Fitting a helical minibinder to a STAS/SEC14 domain-containing protein

How do you cover exposed aromatic and aliphatic side chains while satisfying the polar groups right beside them? That is the problem posed by this site on a STAS/SEC14 domain-containing protein from Flavobacteriaceae.

Here is the target: MEEILRTIELEFTTLEFHENFVISRVREGVIISKKQVHDLVEVCSDIYKGKKFVYISKRVNNYNVDPTIYLNIKHVKNLAGIAIVSTKASSINMANFEQVFSKVPFSVFMEMEDALEWVKDILAK

And here is our 83-residue starting binder: METLEEVAEMSAKLLREIVESEEEYEELKRMLDEVVAGGDVKALRAAYDAIKSVKDEGASKEQLFELAKMLYGYLIEYFREQQ

Predicted complex (target, then binder):
Amino acid sequence: MEEILRTIELEFTTLEFHENFVISRVREGVIISKKQVHDLVEVCSDIYKGKKFVYISKRVNNYNVDPTIYLNIKHVKNLAGIAIVSTKASSINMANFEQVFSKVPFSVFMEMEDALEWVKDILAK
Amino acid sequence: METLEEVAEMSAKLLREIVESEEEYEELKRMLDEVVAGGDVKALRAAYDAIKSVKDEGASKEQLFELAKMLYGYLIEYFREQQ
């Protein structure tokens, strides 16, 4: 894991900011909808200030995503991609379902190391 | 590999396994038919895989009914938004 620039606690998640990616660990029982996405966009915009970054969700808790949030995520111009990291079959398949809705690069991984390699690939162009 | 028709048939069989009544089946089947009309086999298959994996993990029929209804609802809205 590269150096952590900052850790920010929101009501629904813990965010670990790195130079070009952020790791999110969403709390048990949360529903991620437009409100939560708005809060995430605000914080990420403040930290990255237009610099390209990847959002990584490490799914260690049970939570749900309203997948329609992905229909408008392309308006976050400096969001280069979304990675999901999970080892549970139902979580992986739910992430694959969410991927149907994504308008930005979106990938599902079982290991954080693979997600981090994908971050390098996406940002290198 | 699978056609939309093949995945639709697989999905209908799965719905029979997760409902407690004919009324529940008919409700989900109406939604499934609408999802199939959207024509996106990959989207339908993703819903099937998600429901199947939750079922294989031992979720109750009530939980599976609500999950299927939710996922099909999202796909129906998704196809509407793409017009």

The binder's third helix runs past the target's Ser90, Asn93, Met94, Phe97 and Val100. Its fourth shares some of that surface and extends to the target's Asp66, Pro67, Leu71 and Phe101. Every structure and outcome here is a model's prediction, untested by experiment. Mutations are always in the binder, and each mutant is compared with the parent, the best design so far.

We begin with D49L+E57D+L67M+Y74L. The binder's Asp49 and Glu57 hydrogen-bond to the target's Asn93 and Ser90, Leu67 grazes target Met94, and Tyr74 covers target Asp66, Pro67, Phe97 and Phe101. The result is a large predicted loss. Hydrogen bonds to Asn93 and the Ser90 backbone disappear, and the new leucine at 74 misses Asp66 and Phe97. Any of these could contribute.

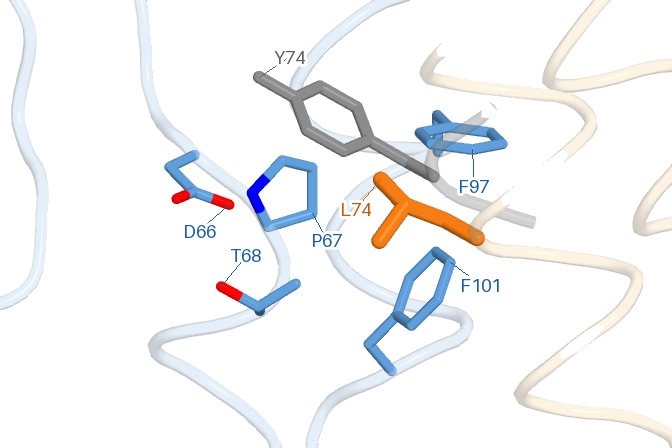
Y74L near target Pro67, Phe97 and Phe101, with the old side chain gray, the new one orange and target residues blue. These views use one predicted model apiece and draw its polar contacts as dashes; the discussion ignores those that don't recur across predictions.

A43D+L71N changes an alanine resting on target Val100 and a leucine against target Met94 and Phe97. It scores far below the parent. The model cannot place it reliably, perhaps because this parent tolerates two polar replacements along the hydrophobic patch poorly.

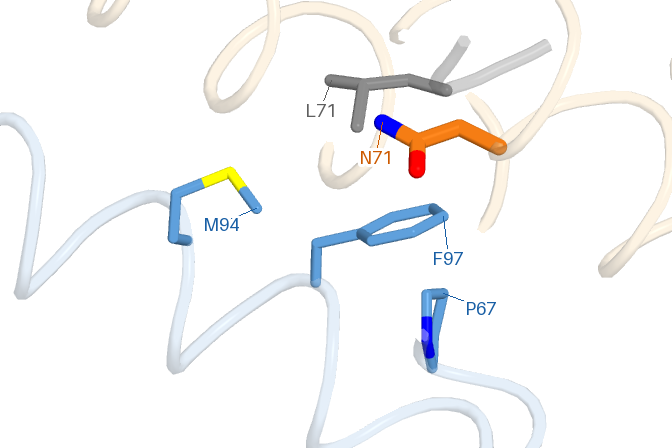
L71N beside target Pro67, Met94 and Phe97.

In D49N+Y78F, the aspartate is the one bonded to target Asn93, while the tyrosine touches target Leu71, Val100 and Phe101 and hydrogen-bonds to the Val100 backbone. The calculation is essentially indifferent. Asparagine keeps its bond, and phenylalanine keeps the nonpolar contacts, suggesting that the tyrosine hydroxyl is dispensable here.

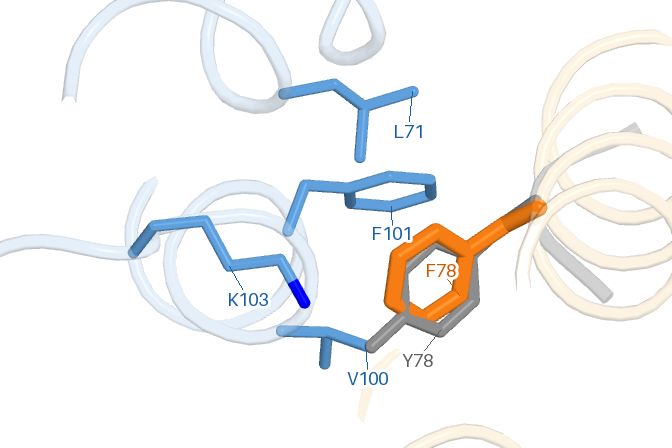
Y78F among target Leu71, Val100 and Phe101.

S53R+Y74D replaces a serine that touches target Ser90 and bonds to Asn93, along with the tyrosine over target Pro67. The predicted effect is strongly negative, with no dependable binding mode. Arginine may be too bulky, and aspartate may be repelled by target Asp66.

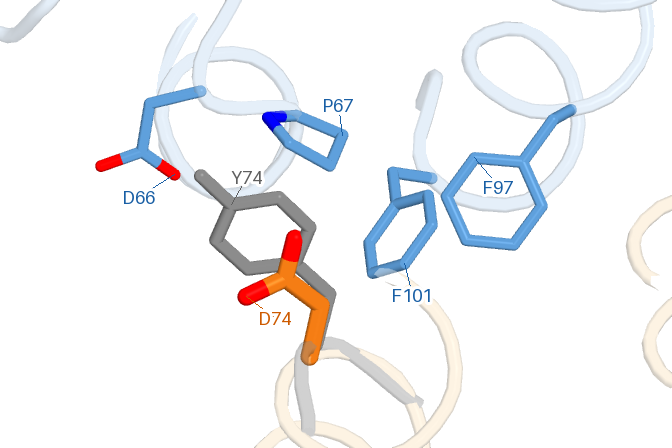
Y74D, overlaid on the parent's pose, near target Asp66, Pro67, Phe97 and Phe101.

Next is S11T+L71Q. The serine has no stable partner on the target, and the leucine meets target Met94 and Phe97. This mutant scores level with the parent. Glutamine retains Phe97 but not Met94, and the binder's Tyr74 loses Phe97. Apparently position 71 can accept an amide.

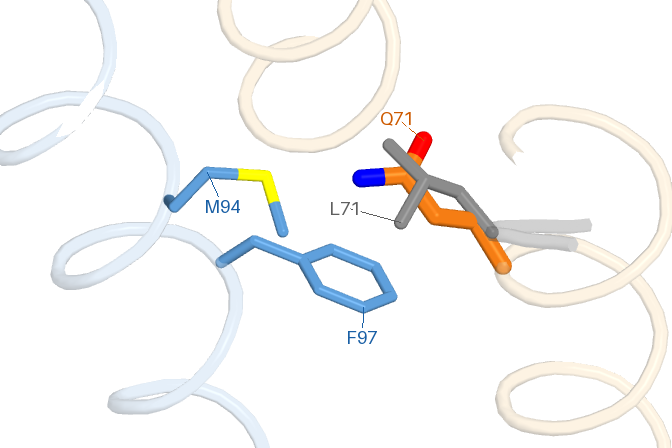
L71Q beside target Met94 and Phe97.

S11T+D49N+Y72F combines two positions lacking steady target contacts with the aspartate at target Asn93. It is disfavored by the calculation. The new asparagine now only brushes Asn93, without the hydrogen bond. The first two mutations appeared in neutral mutants, so Y72F may act indirectly, but nothing isolates it.

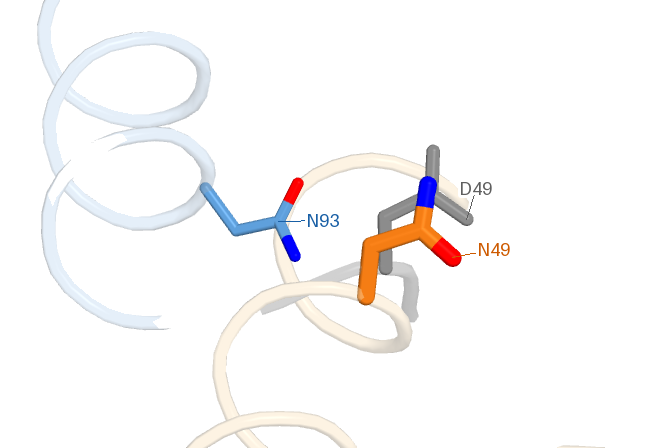
D49N next to target Asn93.

E57L+E81Q alters the glutamate bonded to both side chain and backbone of target Ser90, and another that skims target Leu71. We get a large predicted loss and an uncertain placement. Leucine cannot replace those hydrogen bonds, which is the likelier cause.

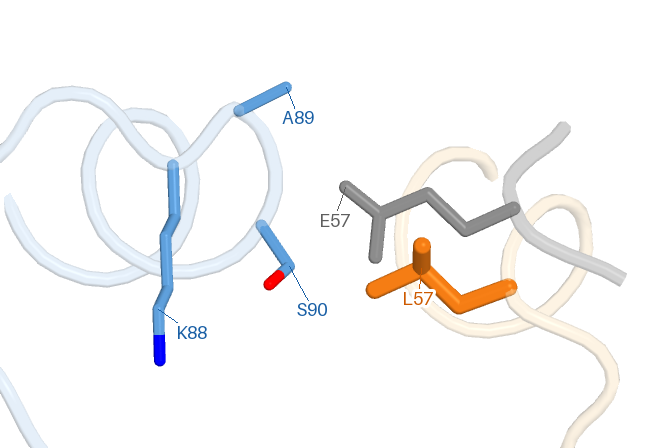
E57L near target Lys88, Ala89 and Ser90.

Now take S53I+V54A+L67V+L71I. The serine bonds to target Asn93, the valine grazes target Ser90, and the leucines meet target Met94, the first only lightly and the second also touching Phe97. The mutant scores far below the parent and finds no convincing fit. Losing the serine hydroxyl is one possible reason among several.

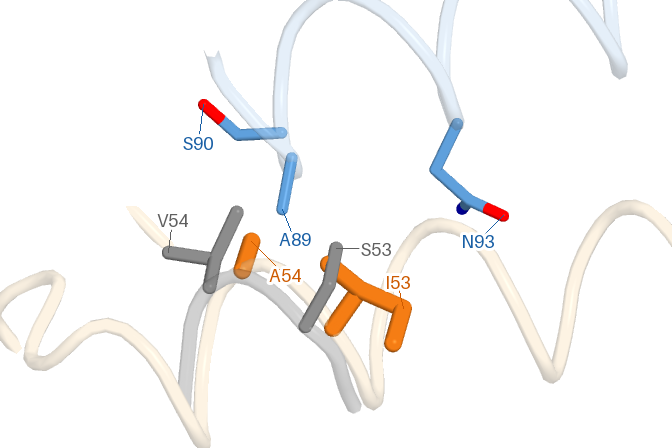
S53I and V54A facing target Ala89, Ser90 and Asn93.

D49E+L71V+Y74K+L75Y changes the aspartate at target Asn93 and three residues around target Phe97, the last two also touching Phe101. The calculation strongly disfavors it. Glutamate loses the hydrogen bond, lysine misses Asp66 and Pro67, and the binder's Ala43, Ala46 and Ala50 each lose a contact. The bulkier residue at 75 may be lifting the third helix away.

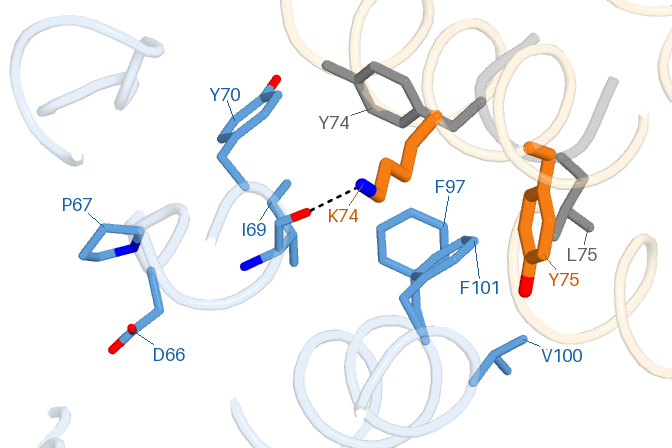
Y74K and L75Y near target Pro67, Phe97 and Phe101.

In V54N+L67V+Y74S+E77Y, the valine and leucine lightly touch target Ser90 and Met94 respectively, the tyrosine spans target Pro67 and the phenylalanines, and the glutamate has no steady partner. This is a predicted gain, and the mutant becomes the parent.

The binder's new Tyr77 reaches target Thr68 and Leu71, Val67 settles against Met94, and Ser74 keeps Pro67 and Phe101. Binder Ser53 and Glu57 also engage target Ala89, and binder Met70 meets target Asn64, although binder Tyr78 lets go of Val100. A small residue at 74 may let the helices reseat while the ring at 77 covers new surface, but the four mutations share the credit.

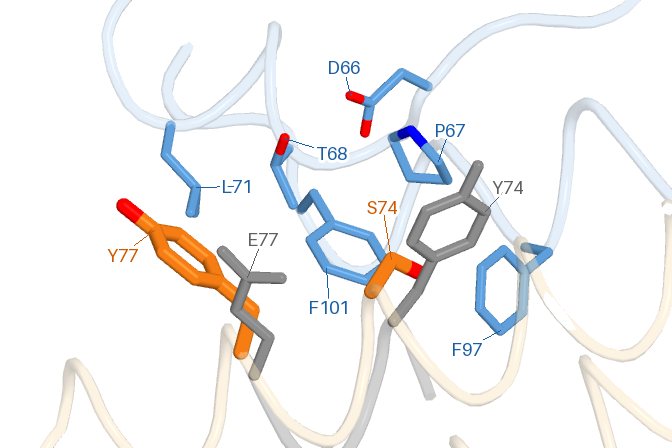
Y74S and E77Y near target Pro67, Thr68, Leu71 and Phe101.

D49A+A50N+Y78F changes the aspartate bonded to target Asn93, an alanine against target Asn93 and Met94, and the tyrosine on target Leu71 and Phe101. The predicted effect is strongly negative, and the docking is unreliable. Since Y78F was tolerated earlier, crowding at 50 or truncation at 49 seems more likely responsible.

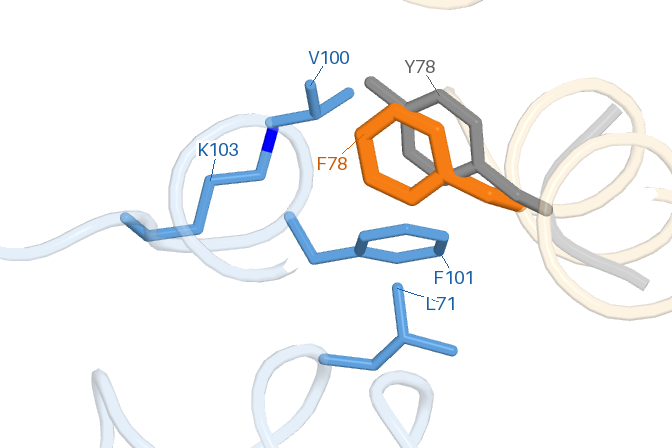
Y78F beside target Leu71, Val100 and Phe101.

D49N+L71N revisits the aspartate at target Asn93 and the leucine on target Met94 and Phe97. It scores above the parent, and both mutations carry forward. The binder's Asn49 preserves the hydrogen bond, Asn71 keeps only Phe97, and Ser53 gains contact with Asn93. These small shifts do not clearly explain the gain. Both mutations appeared in losing mutants, so context seems to matter.

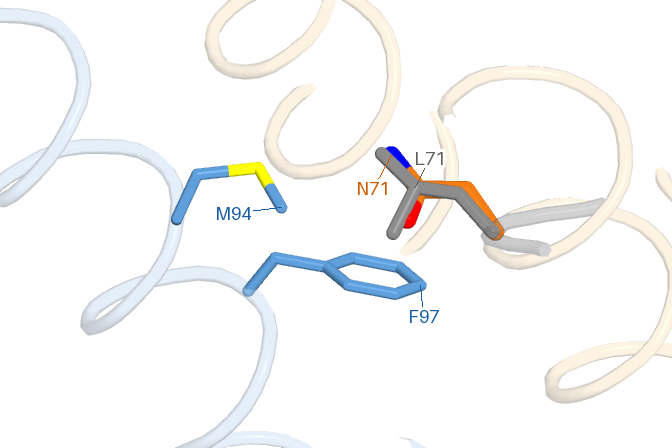
L71N beside target Met94 and Phe97.

In A43D+Y78L+F79Y, the alanine now just grazes target Phe97 and Val100, the tyrosine touches target Leu71 and Phe101, and the phenylalanine has no steady target contact. The calculation favors this mutant, our new parent. Its contacts are essentially unchanged and leave the gain unexplained, though leucine evidently can fill the ring's place at 78.

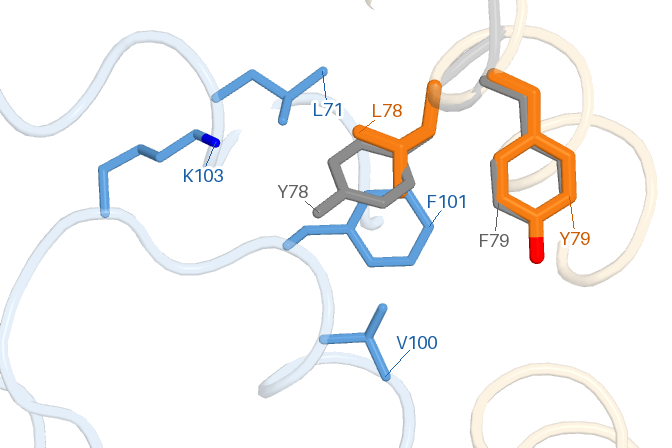
Y78L and F79Y with target Leu71, Val100 and Phe101.

N54L+M70N+N71L replaces an asparagine skimming target Ser90 and Met94, a methionine lying on target Asp66 and Pro67, and the asparagine at target Phe97. It brings a predicted loss. The leucines engage Ser90 and Met94, but position 70 loses its partners, binder Val67 leaves Met94, and binder Ser53 loosens against Asn93. Methionine's reach may matter more than the added hydrophobicity.

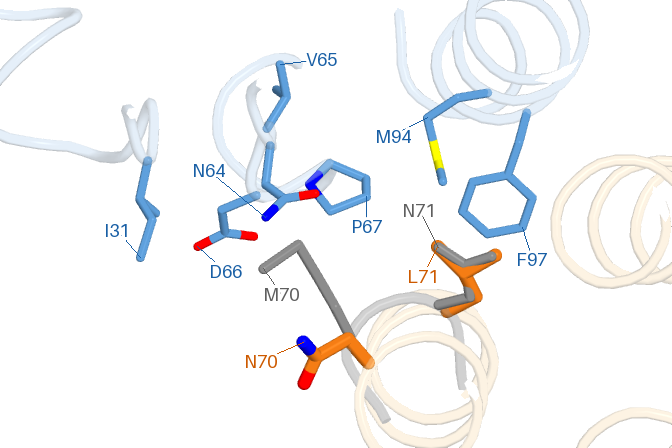
M70N and N71L near target Asp66, Pro67, Met94 and Phe97.

E57F+M70F+S74T+Y77F changes the glutamate bonded to target Ala89 and Ser90, plus three residues along target Asp66, Pro67, Thr68 and Leu71. It scores far below the parent, with no trustworthy arrangement. Phenylalanine cannot supply the glutamate's hydrogen bonds, though the other mutations may also contribute.

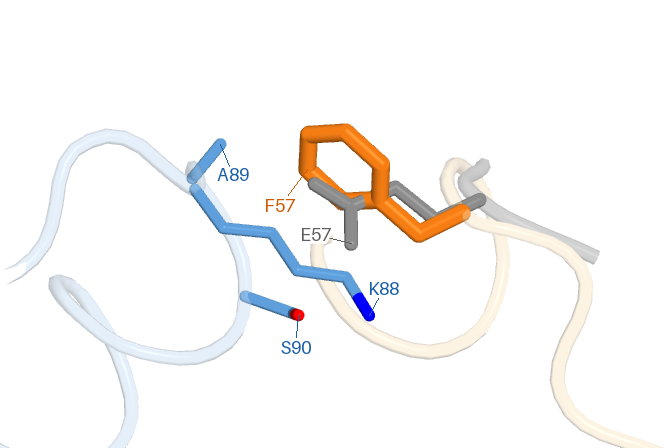
E57F, overlaid on the parent's pose, near target Lys88, Ala89 and Ser90.

A46I+A50Q enlarges one alanine on target Phe97 and another on target Asn93 and Met94. A large predicted loss follows. Isoleucine adds target Asn96 and Val100, yet binder Asn49 and Ser53 lose their close fit to Asn93, and binder Val67 leaves Met94. The larger side chains probably prop the surfaces apart.

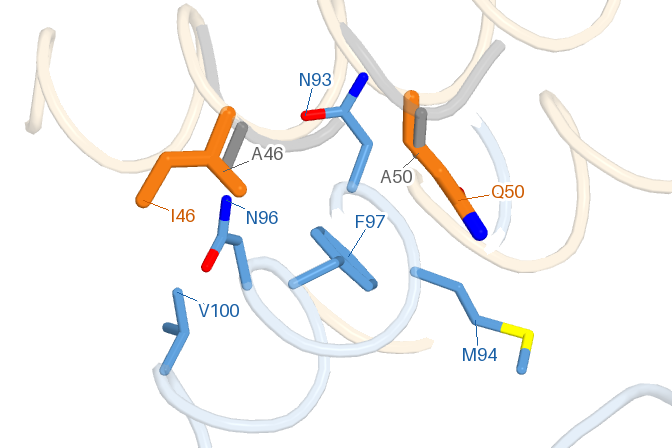
A46I and A50Q near target Asn93, Met94, Asn96, Phe97 and Val100.

A46L+A47V+S74E changes both alanines against target Phe97 and the serine at target Pro67 and Phe101. It is strongly disfavored, and its position on the target is uncertain. Crowding at Phe97 and a carboxylate near target Asp66 are both plausible causes.

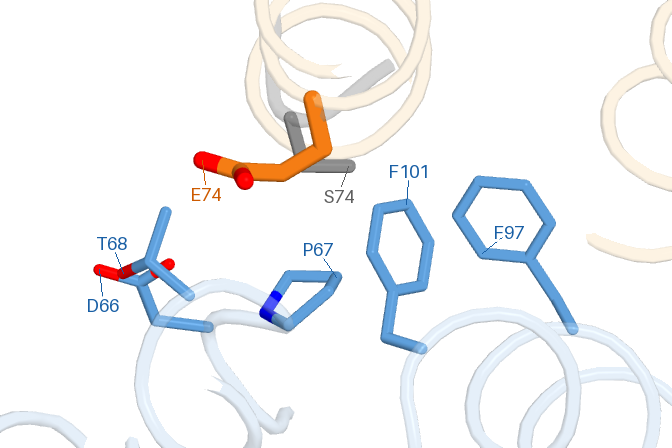
S74E near target Asp66, Pro67, Phe97 and Phe101.

D43N+A47H+A50V+M70V alters the aspartate grazing target Phe97 and Val100, the alanines on target Phe97, Asn93 and Met94, and the methionine on target Asp66 and Pro67. The predicted effect is strongly negative. Positions 43 and 71 gain contact with Val100 and Met94, but 70 loses Pro67, 46 loses Phe97, and 49 and 53 sit less snugly on Asn93. Again, bulk seems to displace the third helix.

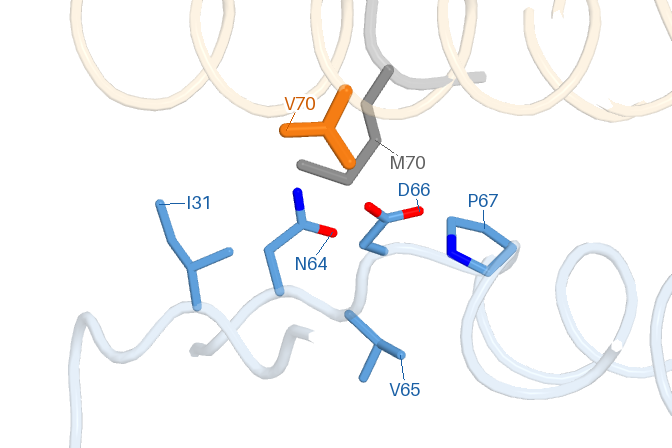
M70V near target Asn64, Asp66 and Pro67.

The best design overall is therefore the one completed by A43D+Y78L+F79Y. It scores far above the start, and its interface is predicted with confidence. It carries A43D+D49N+V54N+L67V+L71N+Y74S+E77Y+Y78L+F79Y.

Its sequence is: METLEEVAEMSAKLLREIVESEEEYEELKRMLDEVVAGGDVKDLRAAYNAIKSNKDEGASKEQLFEVAKMNYGSLIYLYREQQ

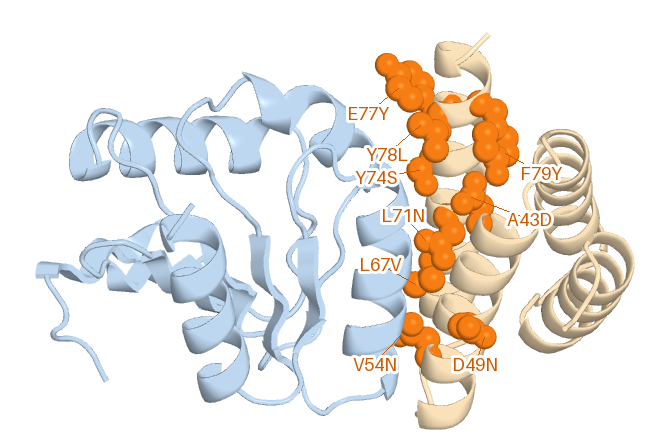
The final complex, with the target pale blue, the binder pale orange and side chains that differ from the start as orange spheres.

So what does this target want? Bearing in mind that every mutation came in company, the predictions favor alanines at binder positions 46, 47 and 50, lying close against target Asn93, Met94 and Phe97. Beside them they favor polar partners: asparagine or aspartate at 49 and serine at 53 for target Asn93, and glutamate at 57 for target Ala89 and Ser90.

On the fourth helix, they favor valine at 67 for target Met94, methionine at 70 and serine at 74 around target Pro67, and tyrosine at 77 for target Thr68 and Leu71. Leucines at 75 and 78 cover target Phe101 and its neighbors, while an amide can serve at 71, beside target Phe97. The calculations argue against enlarging the three alanines, shortening the methionine, putting a charge at 74, or giving up the hydrogen bonds at 49, 53 and 57.